# Mutating a minibinder against a bacterial SnoaL-like domain-containing protein

Target, a bacterial SnoaL-like domain-containing protein: MMAGTTEQRLARVEAQLAIGQLPMRYALAVDQRDLDAWVALFVPDVDLGRHGRGREALRAYIEPQLRWFYRSVHLLAGHRIELGPDGTATGQVYCRAEHEVGDRWIVMAIRYDDSYRLVDGEWLFERRRERHWYAADVAEHPQFVGFDSWGTGGPPALPGADRAWHGFWAGEPDAPTHRPVRG

Starting minibinder: GSYFVFFFLLLMLALQVAEEFEDASDEEAEKALRRALRERLDDDDEEDDAFAIRFLRSLRRNDRRRRS

Backbone model:
């Protein structure tokens, strides 16, 4: 049971429902190439670093990149949401994404790490960080991609970025290891 | 850190390098990708760089296989 006044509890329920819609609205807008709908999902003051600030900058940043891919599909799974103070929240979403480019079909296993902000009564994306298990052409076995430095201390990637993963396998002499499929 | 539209940029850069450096050595192609990443991203991010390089290697390996 959530603590607080009826109004505070209702606001938290409304936040969960509204934030819950954002990943799917994002996926649909990208896959439809509806850039107006897509940029509107982000806070008006979105910070793109060297690429500028604001929705106009966001559109200019993303459009040329999306034009590299013909068809795409973003299949989402689940949505963990954590409400924070002062109109903030975070979330995590699994995604299998597929992208067509020329004679290639790229598949990706992704976890989105999101932050959201309430702006003038509307919950919006503030930031979305992608973490990857892999990206590969469908012709490529995933074991050949993203595993070259498995367990060797390379930059963290999924699942290696997660502390629980290391704890689970710690001290296990008989842990299964992957072997590249012969190419 | 990475920004939320970052994913398409990494894919695009790896694909561009794979196409432009198709006939170059792996070392030359990877060097070109690292340069492109530095020119387009605000911060070095070893995870993103490693991901992009691994993806480029996969693209080049697959291209060689398809041509054989």
């Amino acid at each position: 049971m959530m603590a607080g006044t009826t109004e505070q509890r209702l606001a938290r329920v409304e936040a969960q429902l509204a934030i819950g819609q954002l990943p799917m609205r994002y996926a649909l807008a990208v896959d439809q190439r509806d850039l107006d709908a897509w940029v509107a999902l982000f806070v008006p003051d979105v910070d793109l670093g060297r690429h500028g600030r604001g929705r106009e900058a966001l559109r200019a940043y993303i459009e040329p990149q999306l034009r590299w891919f013909y068809r795409s599909v973003h299949l989402l799974a689940g949505h963990r949401i954590e409400l924070g103070p002062d109109g903030t929240a975070t979330g995590q979403v699994y995604c299998r994404a597929e992208h067509e480019v020329g004679d290639r079909w790229i598949v990706m296993a992704i976890r989105y790490d999101d932050s959201y902000r309430l702006v003038d009564g509307e919950w919006l994306f503030e930031r979305r960080r992608e973490r990857h298990w892999y990206a590969a052409d469908v012709a490529e076995h995933p074991q050949f991609v993203g595993f070259d430095s498995w367990g060797t201390g390379g930059p963290p990637a999924l699942p290696g970025a997660d502390r629980a993963w290391h704890g689970f396998w710690a001290g296990e002499p008989d842990a299964p290891t992957h072997r590249p499929v012969r190419g | 850190g990475s920004y939320f539209v970052f994913f398409f940029l990494l894919l695009m850069l790896a694909l561009q390098v794979a196409e432009e450096f198709e006939d170059a050595s792996d070392e030359e192609a990877e060097k070109a990708l690292r340069r492109a990443l530095r020119e387009r991203l605000d911060d070095d991010d070893e995870e993103d760089d490693a991901f992009a390089i691994r993806f480029l290697r996969s693209l080049r390996r697959n291209d060689r296989r398809r041509r054989s």

All structures and binding outcomes here are computed predictions, untested by experiment.

## 1. D42E and R54F

With D42E and R54F in the binder, computed binding goes down, and the starting design remains the running best. Loop residue E42 keeps the aspartate's contacts with target G49 and R50. In helix 3, F54 trades target G146 for A135, V145 and W150. Elsewhere, binder L15 loses target F69, and binder R65 loses its salt bridge to target E140. These losses may outweigh the new packing, though neither mutation is tested alone.

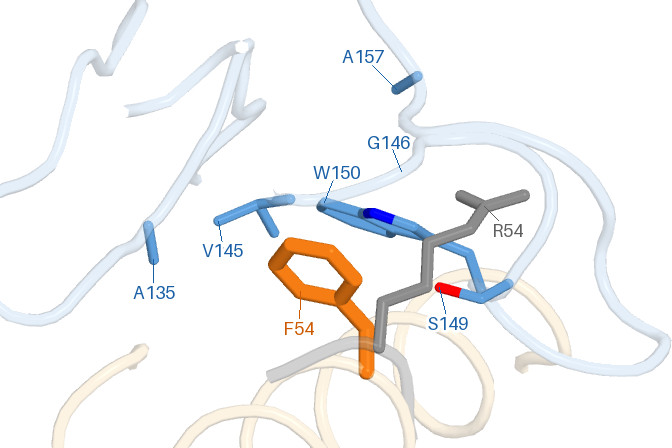
R54F near target A135, V145, G146 and W150, with the old side chain gray, the new one orange and target residues blue. These views use one predicted model apiece and draw its polar contacts as dashes; some don't hold up in repeat predictions, and the text doesn't count them.

## 2. F4V and M12R

Combining F4V with M12R leaves predicted affinity about level, so neither is kept. Binder loop residue F4 lies against target F42, V46, L48, E126 and R127, whereas the smaller valine reaches only F42 and R128. In helix 1, R12 adds a hydrogen bond to target Q65 while binder L9 loses its own, so gains and losses may cancel.

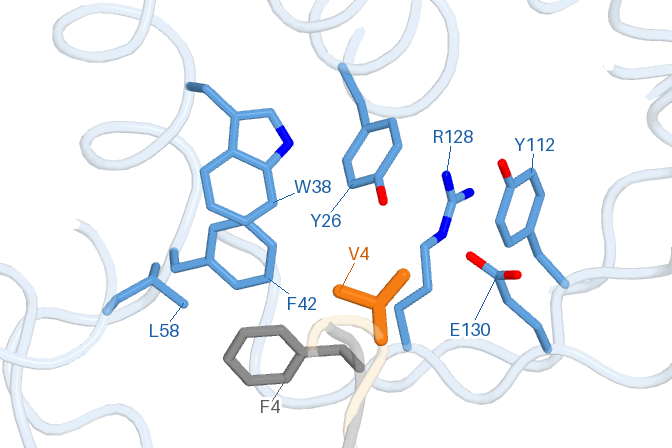
F4V among target Y26, W38, F42 and R128.

## 3. V5I

The predicted effect of V5I is neutral. The binder's loop valine only grazes target Y61, while isoleucine settles against F42 and L48. Possibly offsetting this, binder F4 loses target E126, and binder R38 loses its backbone hydrogen bond to target R50. Valine stays.

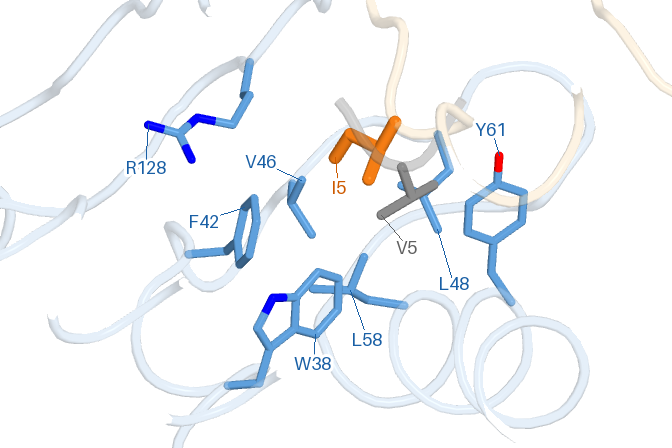
V5I with target F42, V46, L48 and Y61.

## 4. R38Y

R38Y makes little difference to computed binding and is dropped. In binder helix 2, the backbone hydrogen bond from R38 to target R50 gives way to a glancing contact, suggesting that this bond contributes little.

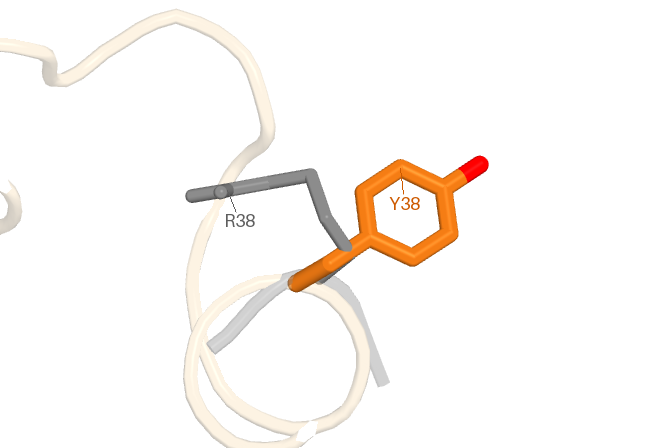
R38Y, with no target residue near enough to draw.

## 5. A50D and F51I

The variant carrying A50D and F51I is expected to be a weaker binder, and the running best stands. In binder helix 3, A50 has no persistent partner, while F51 rests on target H132 and A135. The variant cannot be placed reliably on the target, so no new contacts explain the result. The added charge, the lost ring or both could be responsible.

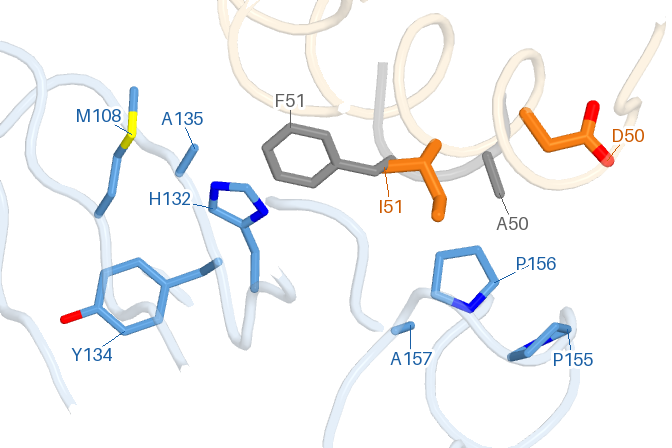
A50D and F51I near target M108, H132, A135 and P155.

## 6. R65E

Computed binding holds steady with R65E, which is not adopted. Reversing this charge near the end of binder helix 3 removes a salt bridge to target E140 and leaves the glutamate without a lasting contact. The bridge appears dispensable, as ion pairs exposed to water often are.

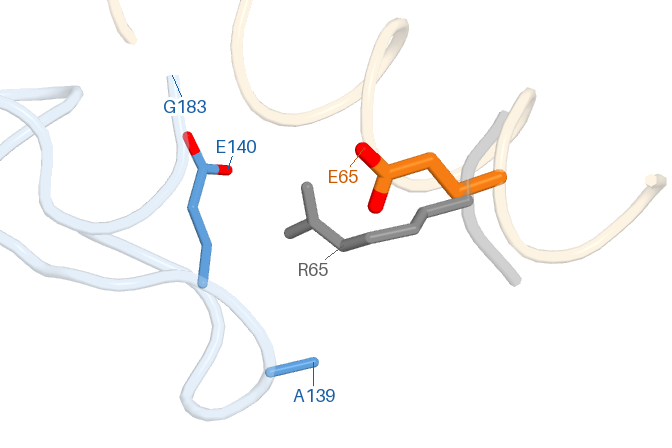
R65E beside target A139 and E140.

## 7. E39S

E39S is expected to leave affinity essentially unchanged, so glutamate stays. This helix 2 position hydrogen-bonds to target R50 through the binder's backbone, which serine can do too. Binder R65 loses its salt bridge to target E140, again without apparent cost.

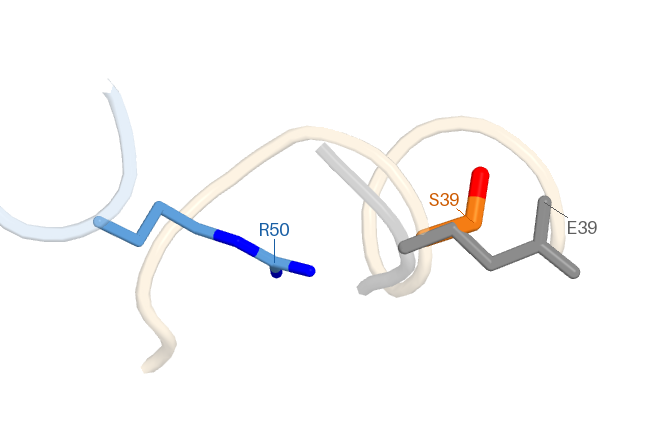
E39S next to target R50.

## 8. F4V and F8M

Together, F4V and F8M have a neutral predicted effect and are set aside. Binder V4 only skims the target, and in helix 1, M8 keeps the phenylalanine's contacts with target Q65, L66, F69 and H99 but loses I62. Flexible, nonpolar methionine seems a passable substitute in this pocket. A new hydrogen bond from binder R54 to the backbone of target P155 may offset the lost packing.

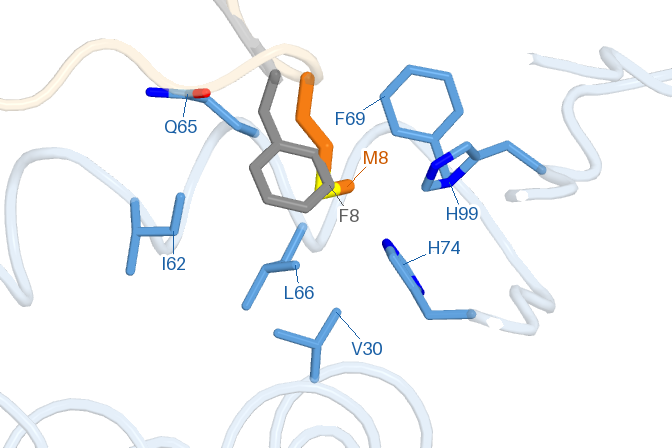
F8M among target I62, Q65, L66, F69 and H99.

## 9. N62V

N62V is expected to enhance affinity, and this variant becomes the running best. In binder helix 3, asparagine's hydrogen bond to target D137 is replaced by valine packing against D137 and E140. Valine may fit their aliphatic portions while avoiding the cost of stripping water from an amide. The gain comes despite loss of the bond between binder R38 and target R50.

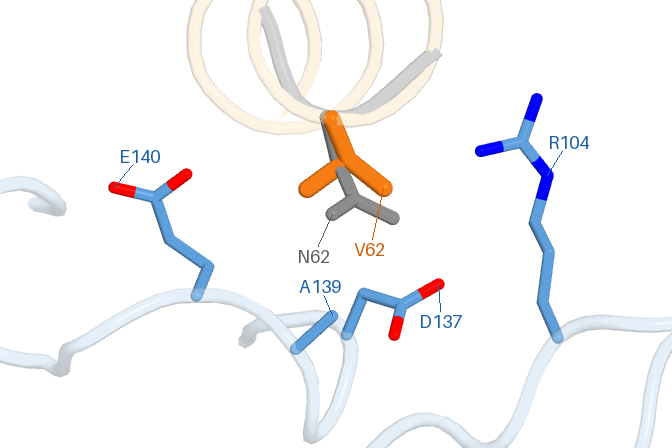
N62V with target R104, D137, A139 and E140.

## 10. L9V and F55A

Adding L9V and F55A has a negative predicted effect, and both are discarded. In binder helix 1, V9 retains target Q65 but no longer reaches Y61. In helix 3, F55 covers target I106, A135 and A136, all of which alanine gives up. Binder Y3 also loses target R127. Reduced hydrophobic burial is a likely cause, but each mutation's share is unknown.

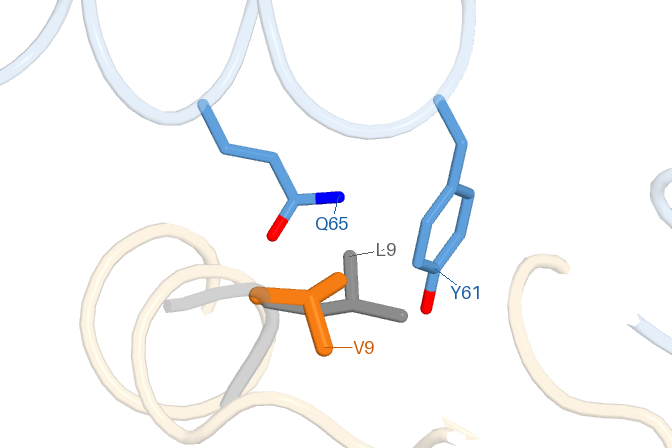
L9V beside target Y61 and Q65.

## 11. F55L and V62N

F55L with V62N is expected to reduce affinity, so the running best keeps F55 and V62. Binder L55 holds target A135 but falls short of I106 and A136, while binder N62 touches target D137 without E140. Since V62N undoes the gain of variant 9, it probably contributes, and the cost of leucine alone remains open.

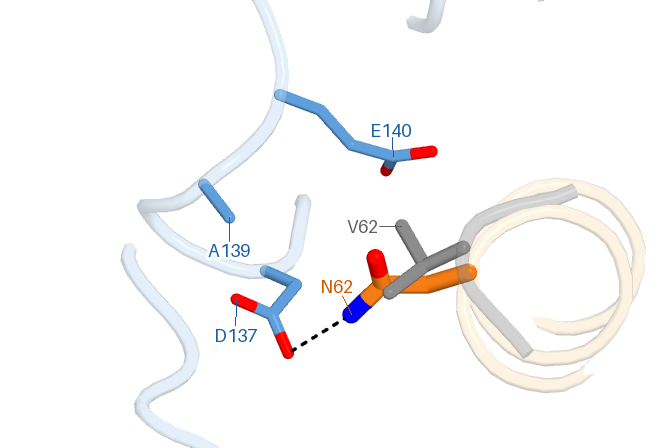
V62N near target D137, A139 and E140.

## 12. F7G and S58H

With F7G and S58H, computed binding goes up, and both join V62 in the running best. In binder helix 3, S58 contacts only target V145. Histidine extends this to A136, D137 and E140 and hydrogen-bonds to the D137 backbone, plausibly because its ring offers both packing surface and polar atoms.

In helix 1, G7 gives up the phenylalanine's packing with target E130 and H132 for a backbone hydrogen bond to E130. Among other shifts, binder F51 gains target M108, and binder D42 loses its bond to the target R50 backbone. Either mutation, or both, could drive the gain.

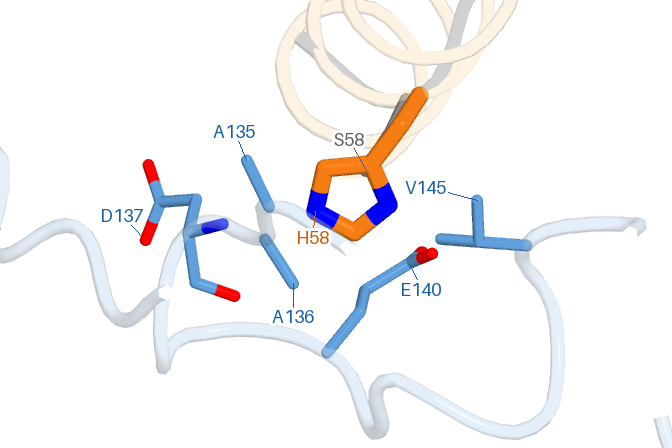
S58H with target A136, D137, E140 and V145.

## 13. Y3D and M12R

Predicted affinity hardly moves with Y3D and M12R, and neither is carried forward. Binder loop residue Y3 only brushes the target here, and aspartate makes a backbone hydrogen bond to target R127. As in variant 2, binder R12 bonds to target Q65 while binder L9 stops doing so, which looks like an even exchange.

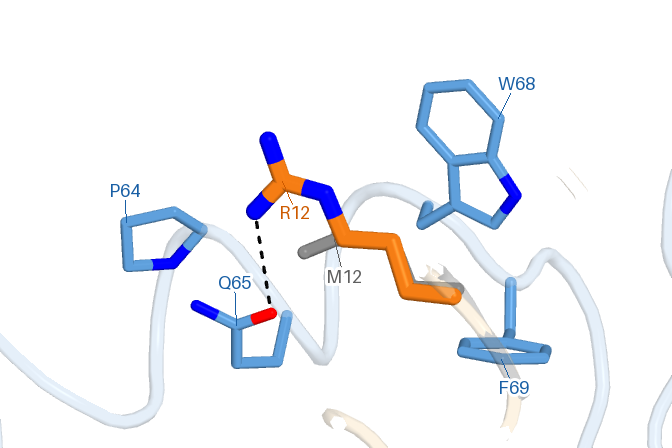
M12R near target P64, Q65, W68 and F69.

## 14. F6S and M12K

The F6S and M12K variant is expected to be a stronger binder and takes over as the running best. Binder loop residue F6 sits among target W38, L58, Y61 and I62. Serine keeps only Y61 from that group, but bonds to it through the backbone and also hydrogen-bonds to target Q65. Binder K12 lies along target W68, as methionine does.

The neighboring binder residues rearrange: S2 bonds to the backbone of target L48, Y3 pairs backbones with target D47, and F4 leaves target V46 and L48. A small residue at position 6 may let this loop settle along the target's strands, although a contribution from K12 cannot be excluded.

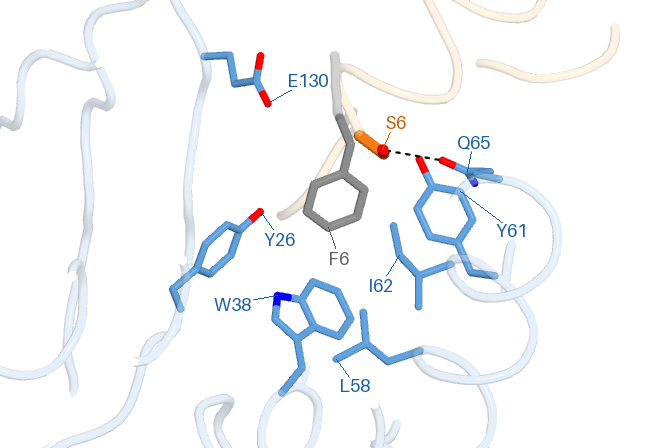
F6S among target W38, L58, Y61, I62 and Q65.

## 15. F51Y

F51Y sends computed binding down and is rejected. In binder helix 3, tyrosine keeps target H132 and A135 but loses M108, suggesting that the extra hydroxyl fits poorly. The binder's N-terminal loop also shifts, with S2 losing target L48, so the cause may not be purely local.

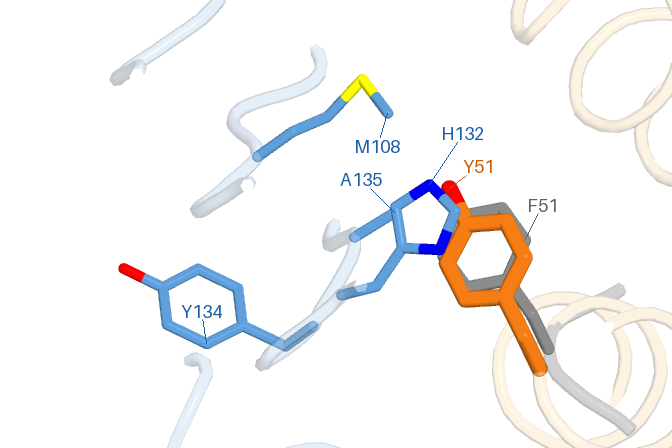
F51Y with target M108, H132, Y134 and A135.

## 16. F51W

For F51W, the predicted effect is negative, and phenylalanine stays. Binder W51 meets the same target residues, M108, H132 and A135, so the contacts do not explain the drop. Taken with tyrosine, the result hints that the site poorly accommodates anything larger than phenylalanine.

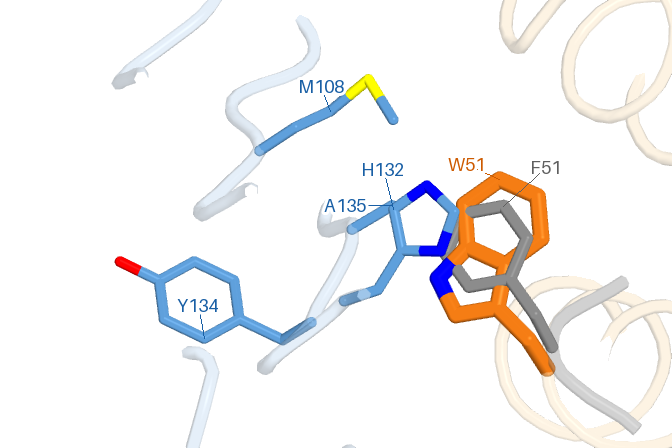
F51W with target M108, H132, Y134 and A135.

## 17. Y3D

On its own, Y3D is expected to reduce affinity, leaving the running best unchanged. Binder Y3 now pairs its backbone with target D47 and R128 and nestles against D47, E126 and R127. Aspartate exchanges all this for a salt bridge to target R50, and binder S2 loses target L48. Unlike in variant 13, the tyrosine is well seated before mutation, which may be why replacing it now carries a cost.

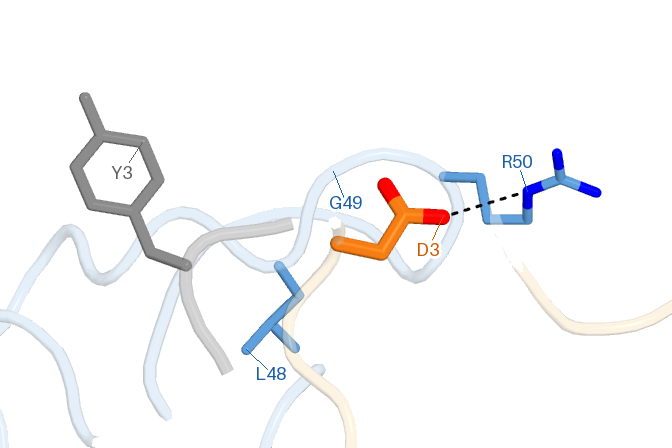
Y3D near target L48, G49 and R50, with the old binder superimposed on the new pose.

## The overall best design

Variant 14 is the overall best: GSYFVSGFLLLKLALQVAEEFEDASDEEAEKALRRALRERLDDDDEEDDAFAIRFLRHLRRVDRRRRS

It carries F6S, F7G, M12K, S58H and N62V. Its modelled interface is confident, and it is expected to be a far stronger binder than the starting design.

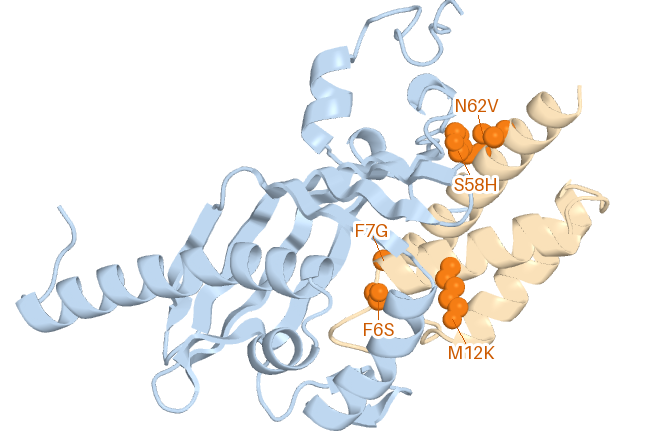
The final complex, with the target pale blue, the binder pale orange and side chains that differ from the start as orange spheres.

## What the target wants from a binder

At the binder's N-terminus, the predictions favor a loop that pairs with the target's strands, with tyrosine at position 3 and small residues at 6 and 7. F4 and F8 occupy aromatic-rich target pockets, although valine and methionine, respectively, are tolerated in the starting design. Binder L9, L11 and L15 supply nonpolar surface for target Y61, W68 and F69, and the long side chains tried at position 12 all reach target W68.

Along binder helix 3, the predictions favor phenylalanine at 51 and 55 over target M108, I106 and A135, with histidine at 58 and valine at 62 against target D137 and E140. Single mutations support the choices at 51 and 62, while those at 55 and 58 rest on paired changes. Binder E47, R61, D63 and R66 meet opposite target charges but are untested, and the side chains at 38, 39 and 65 appear to matter little.

The predictions argue against enlarging binder F51, returning asparagine to 62, or placing aspartate at 3 once the loop is seated. They also disfavor the combinations that shrink F55, pair A50D with F51I, or pair D42E with R54F.